Interviewer: What surface does the binder cover, and what are the sequences?

The target, an ATP-binding protein from Streptomyces: MTTSQVGPPLAVQESTHTFPATRLGASLARRAAVARLDVWGVPPGSPLSDTVALIVAELAANAARHGRVPGRNFELRLLHQQARTTVAVRVEVSDTHPRRPDPTTVTMADPDADGGRGLALVAAVADDWGVEDRTGPGKTVWAQTRPITLPDPSGPDRP

The starting binder: NKKELYKRLFKLIKELYEELPSDDEDYEDVLEFMDEMKRKDPSIEEIEDGIELAEFAIELVRR

Here is the predicted structure of the unmutated complex.
């Protein structure tokens, strides 16, 4: 009997940070994600860290483009999902709405607008992704990485 | 007061700019943020938010 199938994670670690919906805020969200993953044992430059960094960069850039008005924020939530032999990461970027919206400007980002390339990149690297509407203004765009197998400690070369 | 907060904000933005690796793509974003804050008349709240962001950013870059 093999038990290599991926089950529910045995441990989940979560981090949440809020950033301004600006180009600088989006860049800092990417850096924060890399730093947080390093704390969780996923080093910078590893394939998982690079995949998450790309996802965060694209989702945060989408949020920043949508909220070029001062005072608008987005929330980055990261979930590190550790199973017995695998690790995966879930990224969630949520709009926040600190000001009263004009009904003519309160819309979801159009995937086919000038930013459609970014979501195509997310779809190419994520195992799954989606959009979750919230009551009232704001939405969450999420992406889930493929589980990866942890390194075999019995490898031919010492760590 | 607002004047002191404004001076602190720009000191932090310059420090952040100087901490970035010389070929970092974020140079343009930091410059745009600095230019925006120079042109606009930001509220005290906006200046305080910028200070927190810049302090956080410096910690991230130094890691």
């Amino acid at each position: 009997m093999t038990t290599s199938q991926v089950g529910p994670p045995l441990a989940v670690q979560e981090s949440t940070h809020t950033f301004p919906a600006t180009r600088l805020g989006a860049s800092l969200a990417r850096r924060a994600a890399v730093a947080r993953l390093d704390v969780w044992g996923v080093p910078p430059g590893s394939p998982l860290s690079d995949t998450v960094a790309l996802i965060v960069a694209e989702l945060a850039a989408n949020a920043a483009r949508h909220g070029r008005v001062p005072g608008r924020n987005f929330e980055l939530r990261l979930l590190h999902q550790q199973a017995r032999t695998t690790v995966a990461v879930r990224v969630e970027v949520s709009d926040t709405h600190p000001r009263r919206p004009d009904p003519t400007t309160v819309t979801m980002a159009d995937p086919d607008a000038d930013g459609g390339r970014g979501l195509a990149l997310v779809a190419a690297v994520a195992d799954d992704w989606g959009v979750e509407d919230r009551t009232g203004p704001g939405k969450t765009v999420w992406a889930q990485t493929r589980p990866i197998t942890l390194p075999d400690p019995s490898g031919p070369d010492r760590p | 007061n607002k004047k002191e907060l404004y001076k602190r904000l720009f000191k932090l933005i310059k420090e952040l700019y100087e901490e970035l690796p010389s070929d970092d793509e974020d140079y343009e974003d930091v410059l745009e943020f600095m230019d925006e804050m120079k042109r606009k008349d930001p509220s005290i709240e906006e200046i305080e938010d910028g200070i927190e962001l810049a302090e956080f950013a410096i910690e991230l870059v130094r890691r």

Designer: It covers a helix and the neighbouring strands and loops. Structures and gains or losses in binding are all computed, with no measurement to confirm them. I give binder residues by position, and names like R31 always belong to the target.

Interviewer: The first candidate swaps D to L at position 26, in the binder's second helix. What happens?

Designer: The aspartate has no reliable contacts, since the starting binder cannot be placed with confidence. The candidate comes out ahead in the prediction and becomes the working design. Leucine rests against S27, L28 and R31, probably giving the target helix a nonpolar partner.

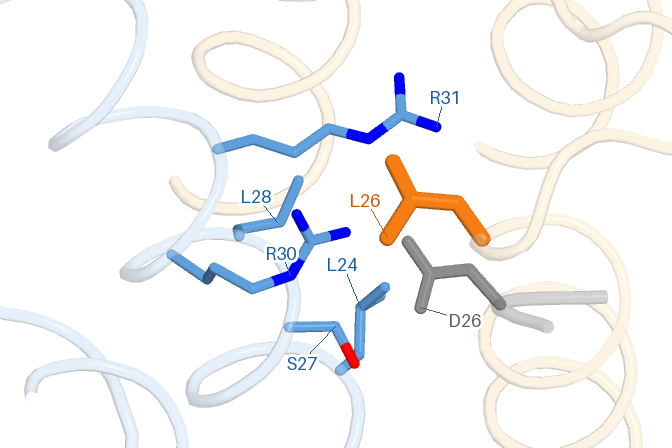
D to L at position 26 near S27, L28 and R31, with the old side chain gray, the new orange and target residues blue. Here and below, any dashes link polar atoms that lie close in one sampled model; the discussion ignores those that don't recur across predictions.

Interviewer: What about L to V at position 60, in the third helix?

Designer: That leucine lies against R31 and A32. The candidate is predicted to bind more weakly, so leucine stays. Valine touches only R31, apparently too short to reach both.

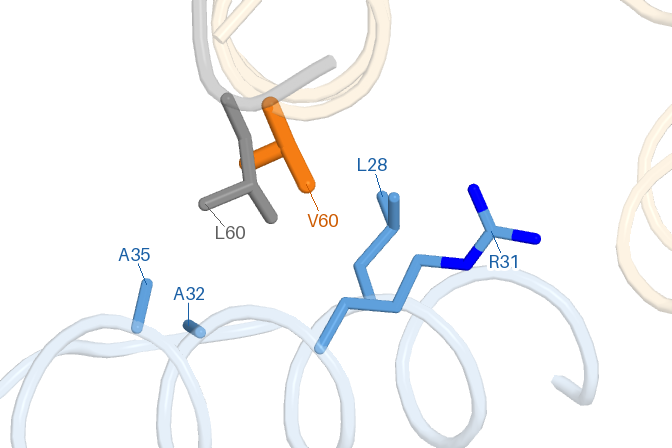
L to V at position 60, beside R31 and A32.

Interviewer: And R to K at position 8, E to D at 25, K to V at 40 and L to W at 53?

Designer: Positions 8 and 40 have no stable contact, 25 forms a salt bridge with R30, and 53 touches P20, L24 and L28. The prediction puts this far ahead, and all four carry forward. Tryptophan adds F19, valine reaches P70, and positions 30 and 33 gain L24 and P20. Aspartate only grazes R31, and position 8 still touches nothing. Broader nonpolar coverage probably helps, though no single swap can take the credit.

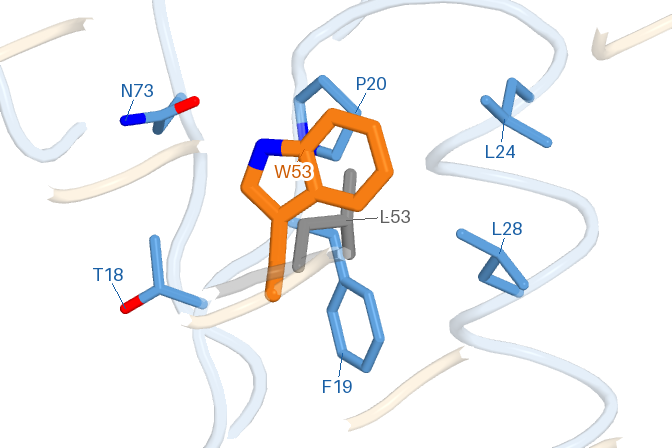
L to W at position 53 near F19, P20, L24 and L28, with the old binder overlaid on the new pose.

Interviewer: E to V at position 19, in the first helix?

Designer: The glutamate makes no lasting target contact, and the prediction hardly moves. Valine makes none either, and the working design stands.

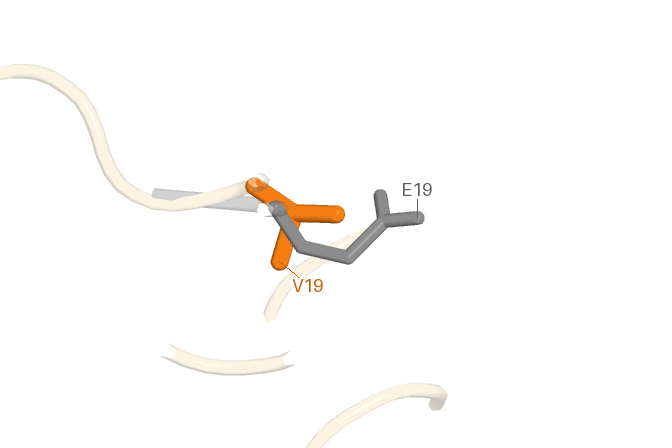
E to V at position 19, with no target residue near enough to draw.

Interviewer: Suppose we combine D to E at position 29, F to Y at 33, E to R at 36 and L to F at 60.

Designer: Position 29 touches R23 and L24 and hydrogen-bonds to S27. Position 33 meets P20, T22 and L24, 36 meets P70, and 60 meets R31 and A32. Predicted binding is much weaker, so the set is dropped. Glutamate adds a salt bridge with R23, but tyrosine loses T22 and arginine trades P70 for T22. Positive charge may suit this arginine-rich surface poorly, though the swaps cannot be separated.

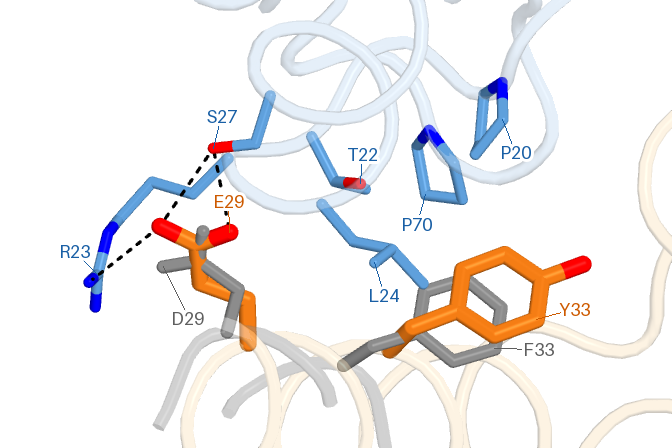
D to E at position 29 and F to Y at 33, near P20, T22, R23, L24 and S27.

Interviewer: How about D to F at position 29, M to I at 37, E to T at 46 and F to N at 56?

Designer: Position 29 has those same partners, while 37 touches P70, 46 touches G71, and 56 covers H17, F19 and A32. This falls far behind in the prediction and is discarded. No dependable pose emerges, and crowding at 29 is only one possible cause.

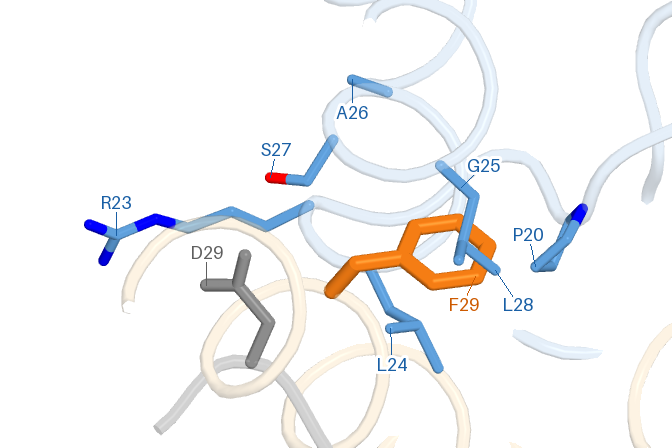
D to F at position 29 near R23, L24 and S27, overlaid on the earlier design's pose.

Interviewer: Then V to A at position 30, M to P at 37, V to I at 40 and L to P at 60?

Designer: Position 30 contacts L24, 37 and 40 contact P70, and 60 contacts R31 and A32. The candidate is predicted to bind far more weakly and is set aside. Its placement is uncertain, plausibly because the prolines disrupt two binder helices.

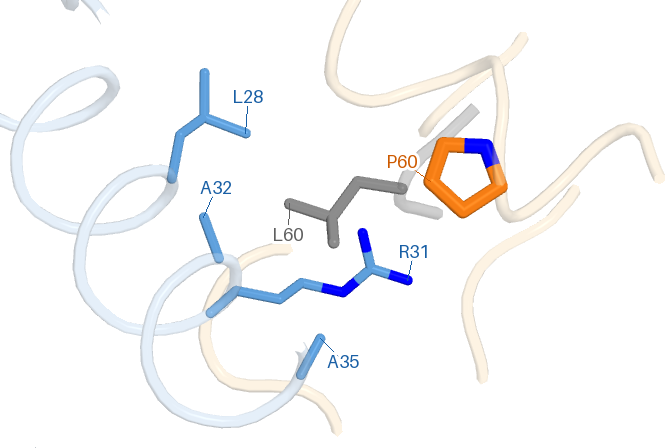
L to P at position 60, beside R31 and A32.

Interviewer: What does E to M at position 36 do?

Designer: The glutamate leans on P70. With methionine, the binder is predicted to bind more tightly, and this becomes the working design. It touches both T22 and P70, although position 53 loses F19. A flexible, nonpolar chain likely fits this uncharged patch better.

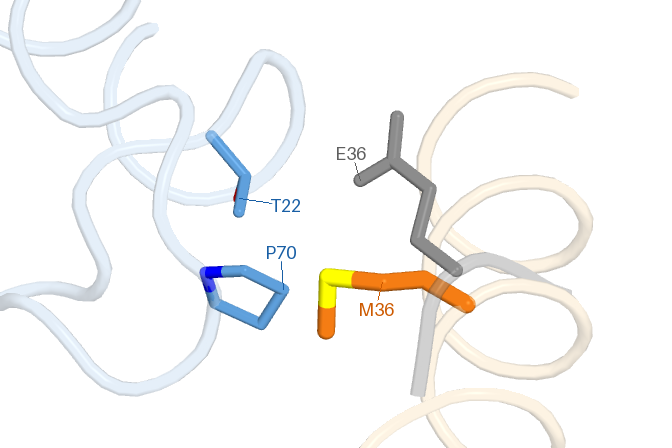
E to M at position 36, by T22 and P70.

Interviewer: Take D to H at position 29, E to D at 46, A to V at 57 and V to I at 61.

Designer: Position 29 contacts R23, L24 and S27, 46 contacts G71, 57 contacts L28, and 61 just brushes R31. The prediction leaves this well behind, so none is kept. The binder shifts, the S27 hydrogen bond disappears, positions 26, 60 and 61 lose R31, and 33 loses T22. Added bulk might displace the helices.

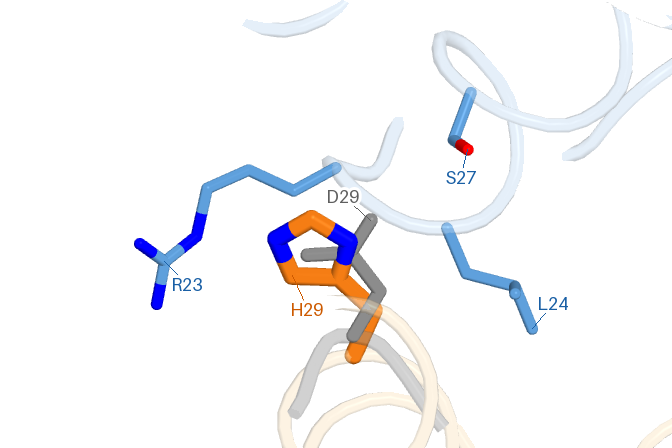
D to H at position 29, near R23, L24 and S27.

Interviewer: And D to A at position 29 with A to I at 54?

Designer: The aspartate still meets R23, L24 and S27, while the alanine has no regular partner. The pair comes out ahead in the prediction and joins the working design. The new alanine keeps R23 and L24, and isoleucine skims L24. Hydrogen bonds appear from position 25 to S27, 32 to the R23 backbone and 53 to the T18 backbone, while 30 and 53 lose L24 and 33 loses T22. A smaller residue at 29 may let the binder settle differently, but neither swap is isolated.

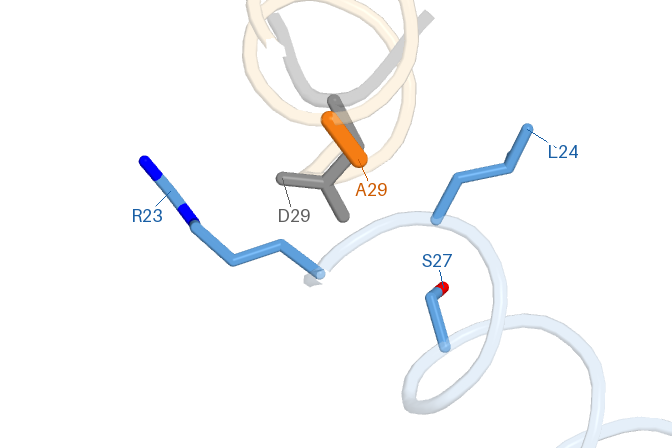
D to A at position 29, near R23, L24 and S27.

Interviewer: L to K at position 12?

Designer: This first-helix leucine has no steady hold on the target. Predicted binding drops sharply, and leucine stays. Lysine has no hold either, so contacts don't explain it. Perhaps the leucine supports the binder's own core.

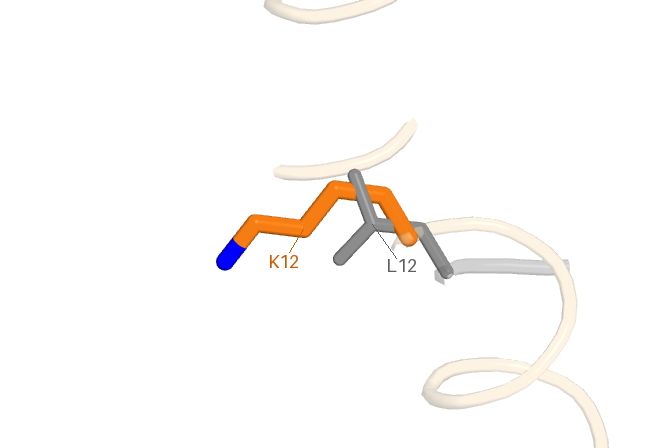
L to K at position 12, with no target residue within drawing range.

Interviewer: F to I at position 56?

Designer: The ring covers H17, F19 and A32. The prediction comes out about level, and phenylalanine remains. Isoleucine loses those contacts, and position 57 loses L28, so they may contribute less than they appear to.

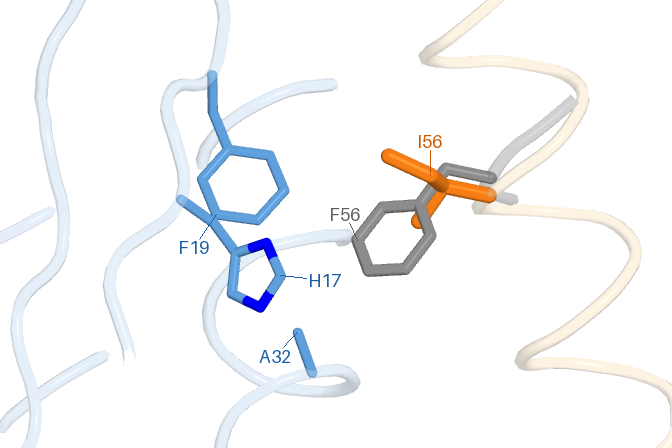
F to I at position 56, near H17, F19 and A32.

Interviewer: What if L to K at position 12 comes with D to E at 49?

Designer: Neither original residue consistently touches the target. This comes out behind in the prediction and is not adopted. Glutamate just reaches N73, and lysine again contacts nothing. The loss is smaller than with lysine alone, so glutamate may compensate somewhat.

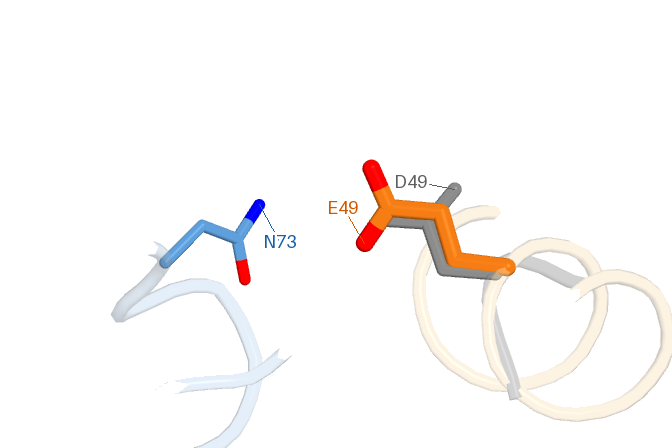
D to E at position 49, near N73.

Interviewer: E to N at position 32?

Designer: That glutamate lies along R23, hydrogen-bonds to its backbone and forms a salt bridge with R68. Much weaker binding is predicted, so it stays. Asparagine still touches R23 but loses both polar links, presumably lacking the reach and charge.

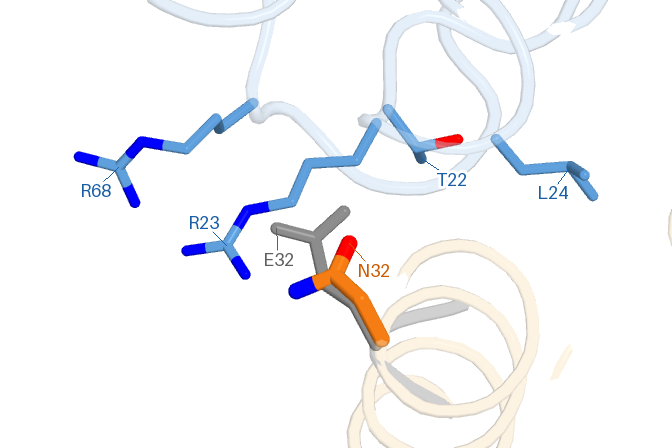
E to N at position 32, near R23 and R68.

Interviewer: Consider D to T at position 24, L to S at 26, A to Y at 29 and A to R at 57.

Designer: Position 24, in a loop, forms a salt bridge with R31, which 26 also touches. Position 29 meets R23 and L24, and 57 meets L28. The candidate trails badly in the prediction and is dropped. It has no trustworthy pose, possibly because it strips away partners of R31 while adding bulk at two close contacts.

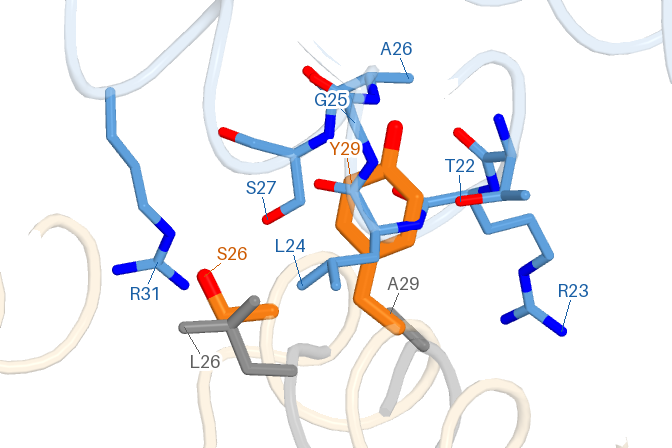
A to Y at position 29 and L to S at 26, near R23, L24, S27 and R31, overlaid on the earlier design's pose.

Interviewer: A to G at position 57?

Designer: The alanine sits against L28. Predicted binding is essentially unchanged, and alanine is retained. Glycine scarcely reaches L28 and position 32 loses its backbone hydrogen bond, but new contacts from 26 to L28 and 54 to L24 may offset that.

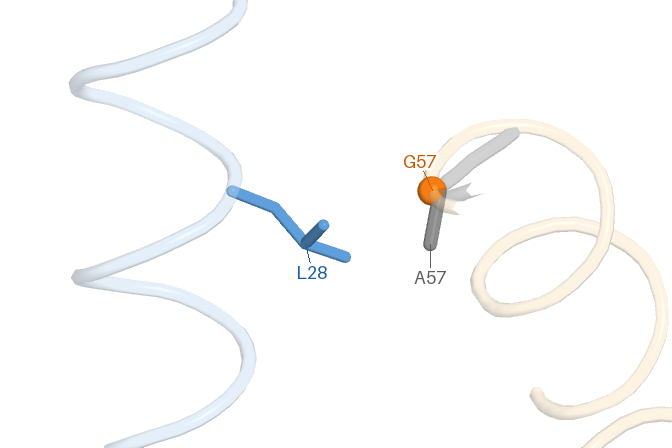
A to G at position 57, beside L28.

Interviewer: L to N at position 60?

Designer: The leucine still spans R31 and A32. The prediction places asparagine far behind, so leucine remains. Despite new hydrogen bonds to R31 and from position 46 to the G71 backbone, contact with A32 goes. Position 56 also trades H17 and F19 for L28, which 57 loses. As with valine, nonpolar reach to A32 seems to matter.

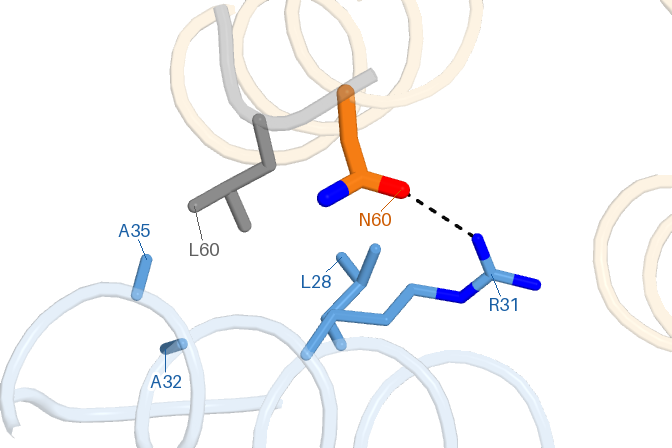
L to N at position 60, beside R31 and A32.

Interviewer: And M to F at position 37 with P to A at 42?

Designer: Neither holds a target contact in the working design. The pair is predicted to bind more weakly and is left out. Both new residues reach P70, but position 25 loses its hydrogen bond to S27 and 63 loses A35. Gains on that loop may cost contact along the target helix.

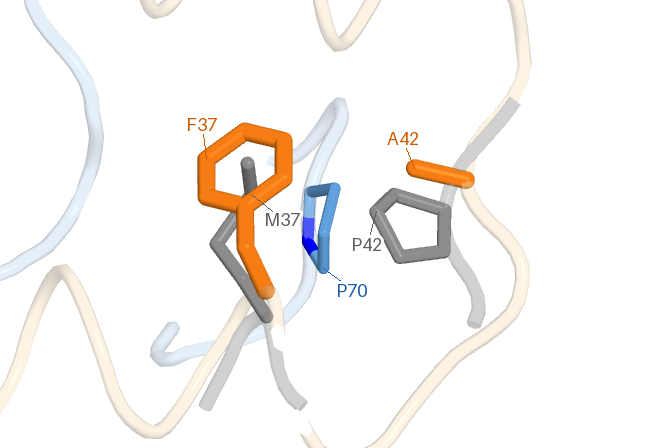
M to F at position 37 and P to A at 42, near P70.

Interviewer: Which design is best overall?

Designer: The working design that gained alanine at 29 and isoleucine at 54. It is far ahead of the start in the prediction, with a confidently modelled interface.

Its sequence: NKKELYKKLFKLIKELYEELPSDDDLYEAVLEFMDMMKRVDPSIEEIEDGIEWIEFAIELVRR

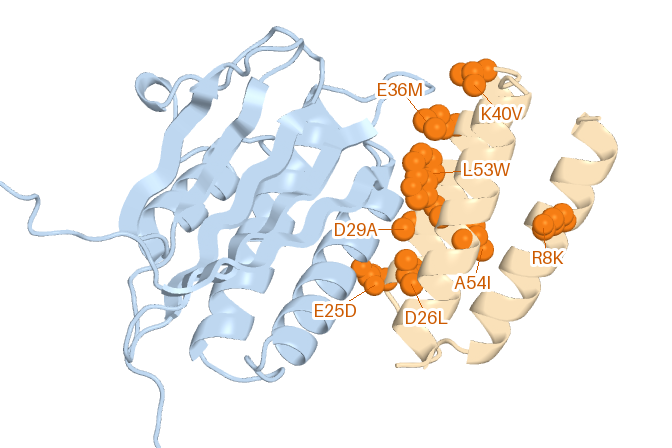
The final complex, with the target pale blue, the binder pale orange and side chains that differ from the start as orange spheres.

Interviewer: So what does this target want?

Designer: The predictions favor nonpolar packing bordered by acidic residues. Leucine suits 26 against R31 and 60 across R31 and A32, and methionine suits 36 over T22 and P70. Glutamate at 32 links R23 and R68, while acids at 24, 25 and 28 pair with the target's arginines. Phenylalanine at 33, valine at 40, tryptophan at 53 and alanine at 29 fill out the interface, though their individual contributions are unresolved. Positions 56 and 57 show some tolerance.

The predictions argue against shortening position 60 or making it polar, asparagine at 32 and lysine at 12. Bulk at 29 and prolines within helices also look unfavorable, but only as parts of combined swaps.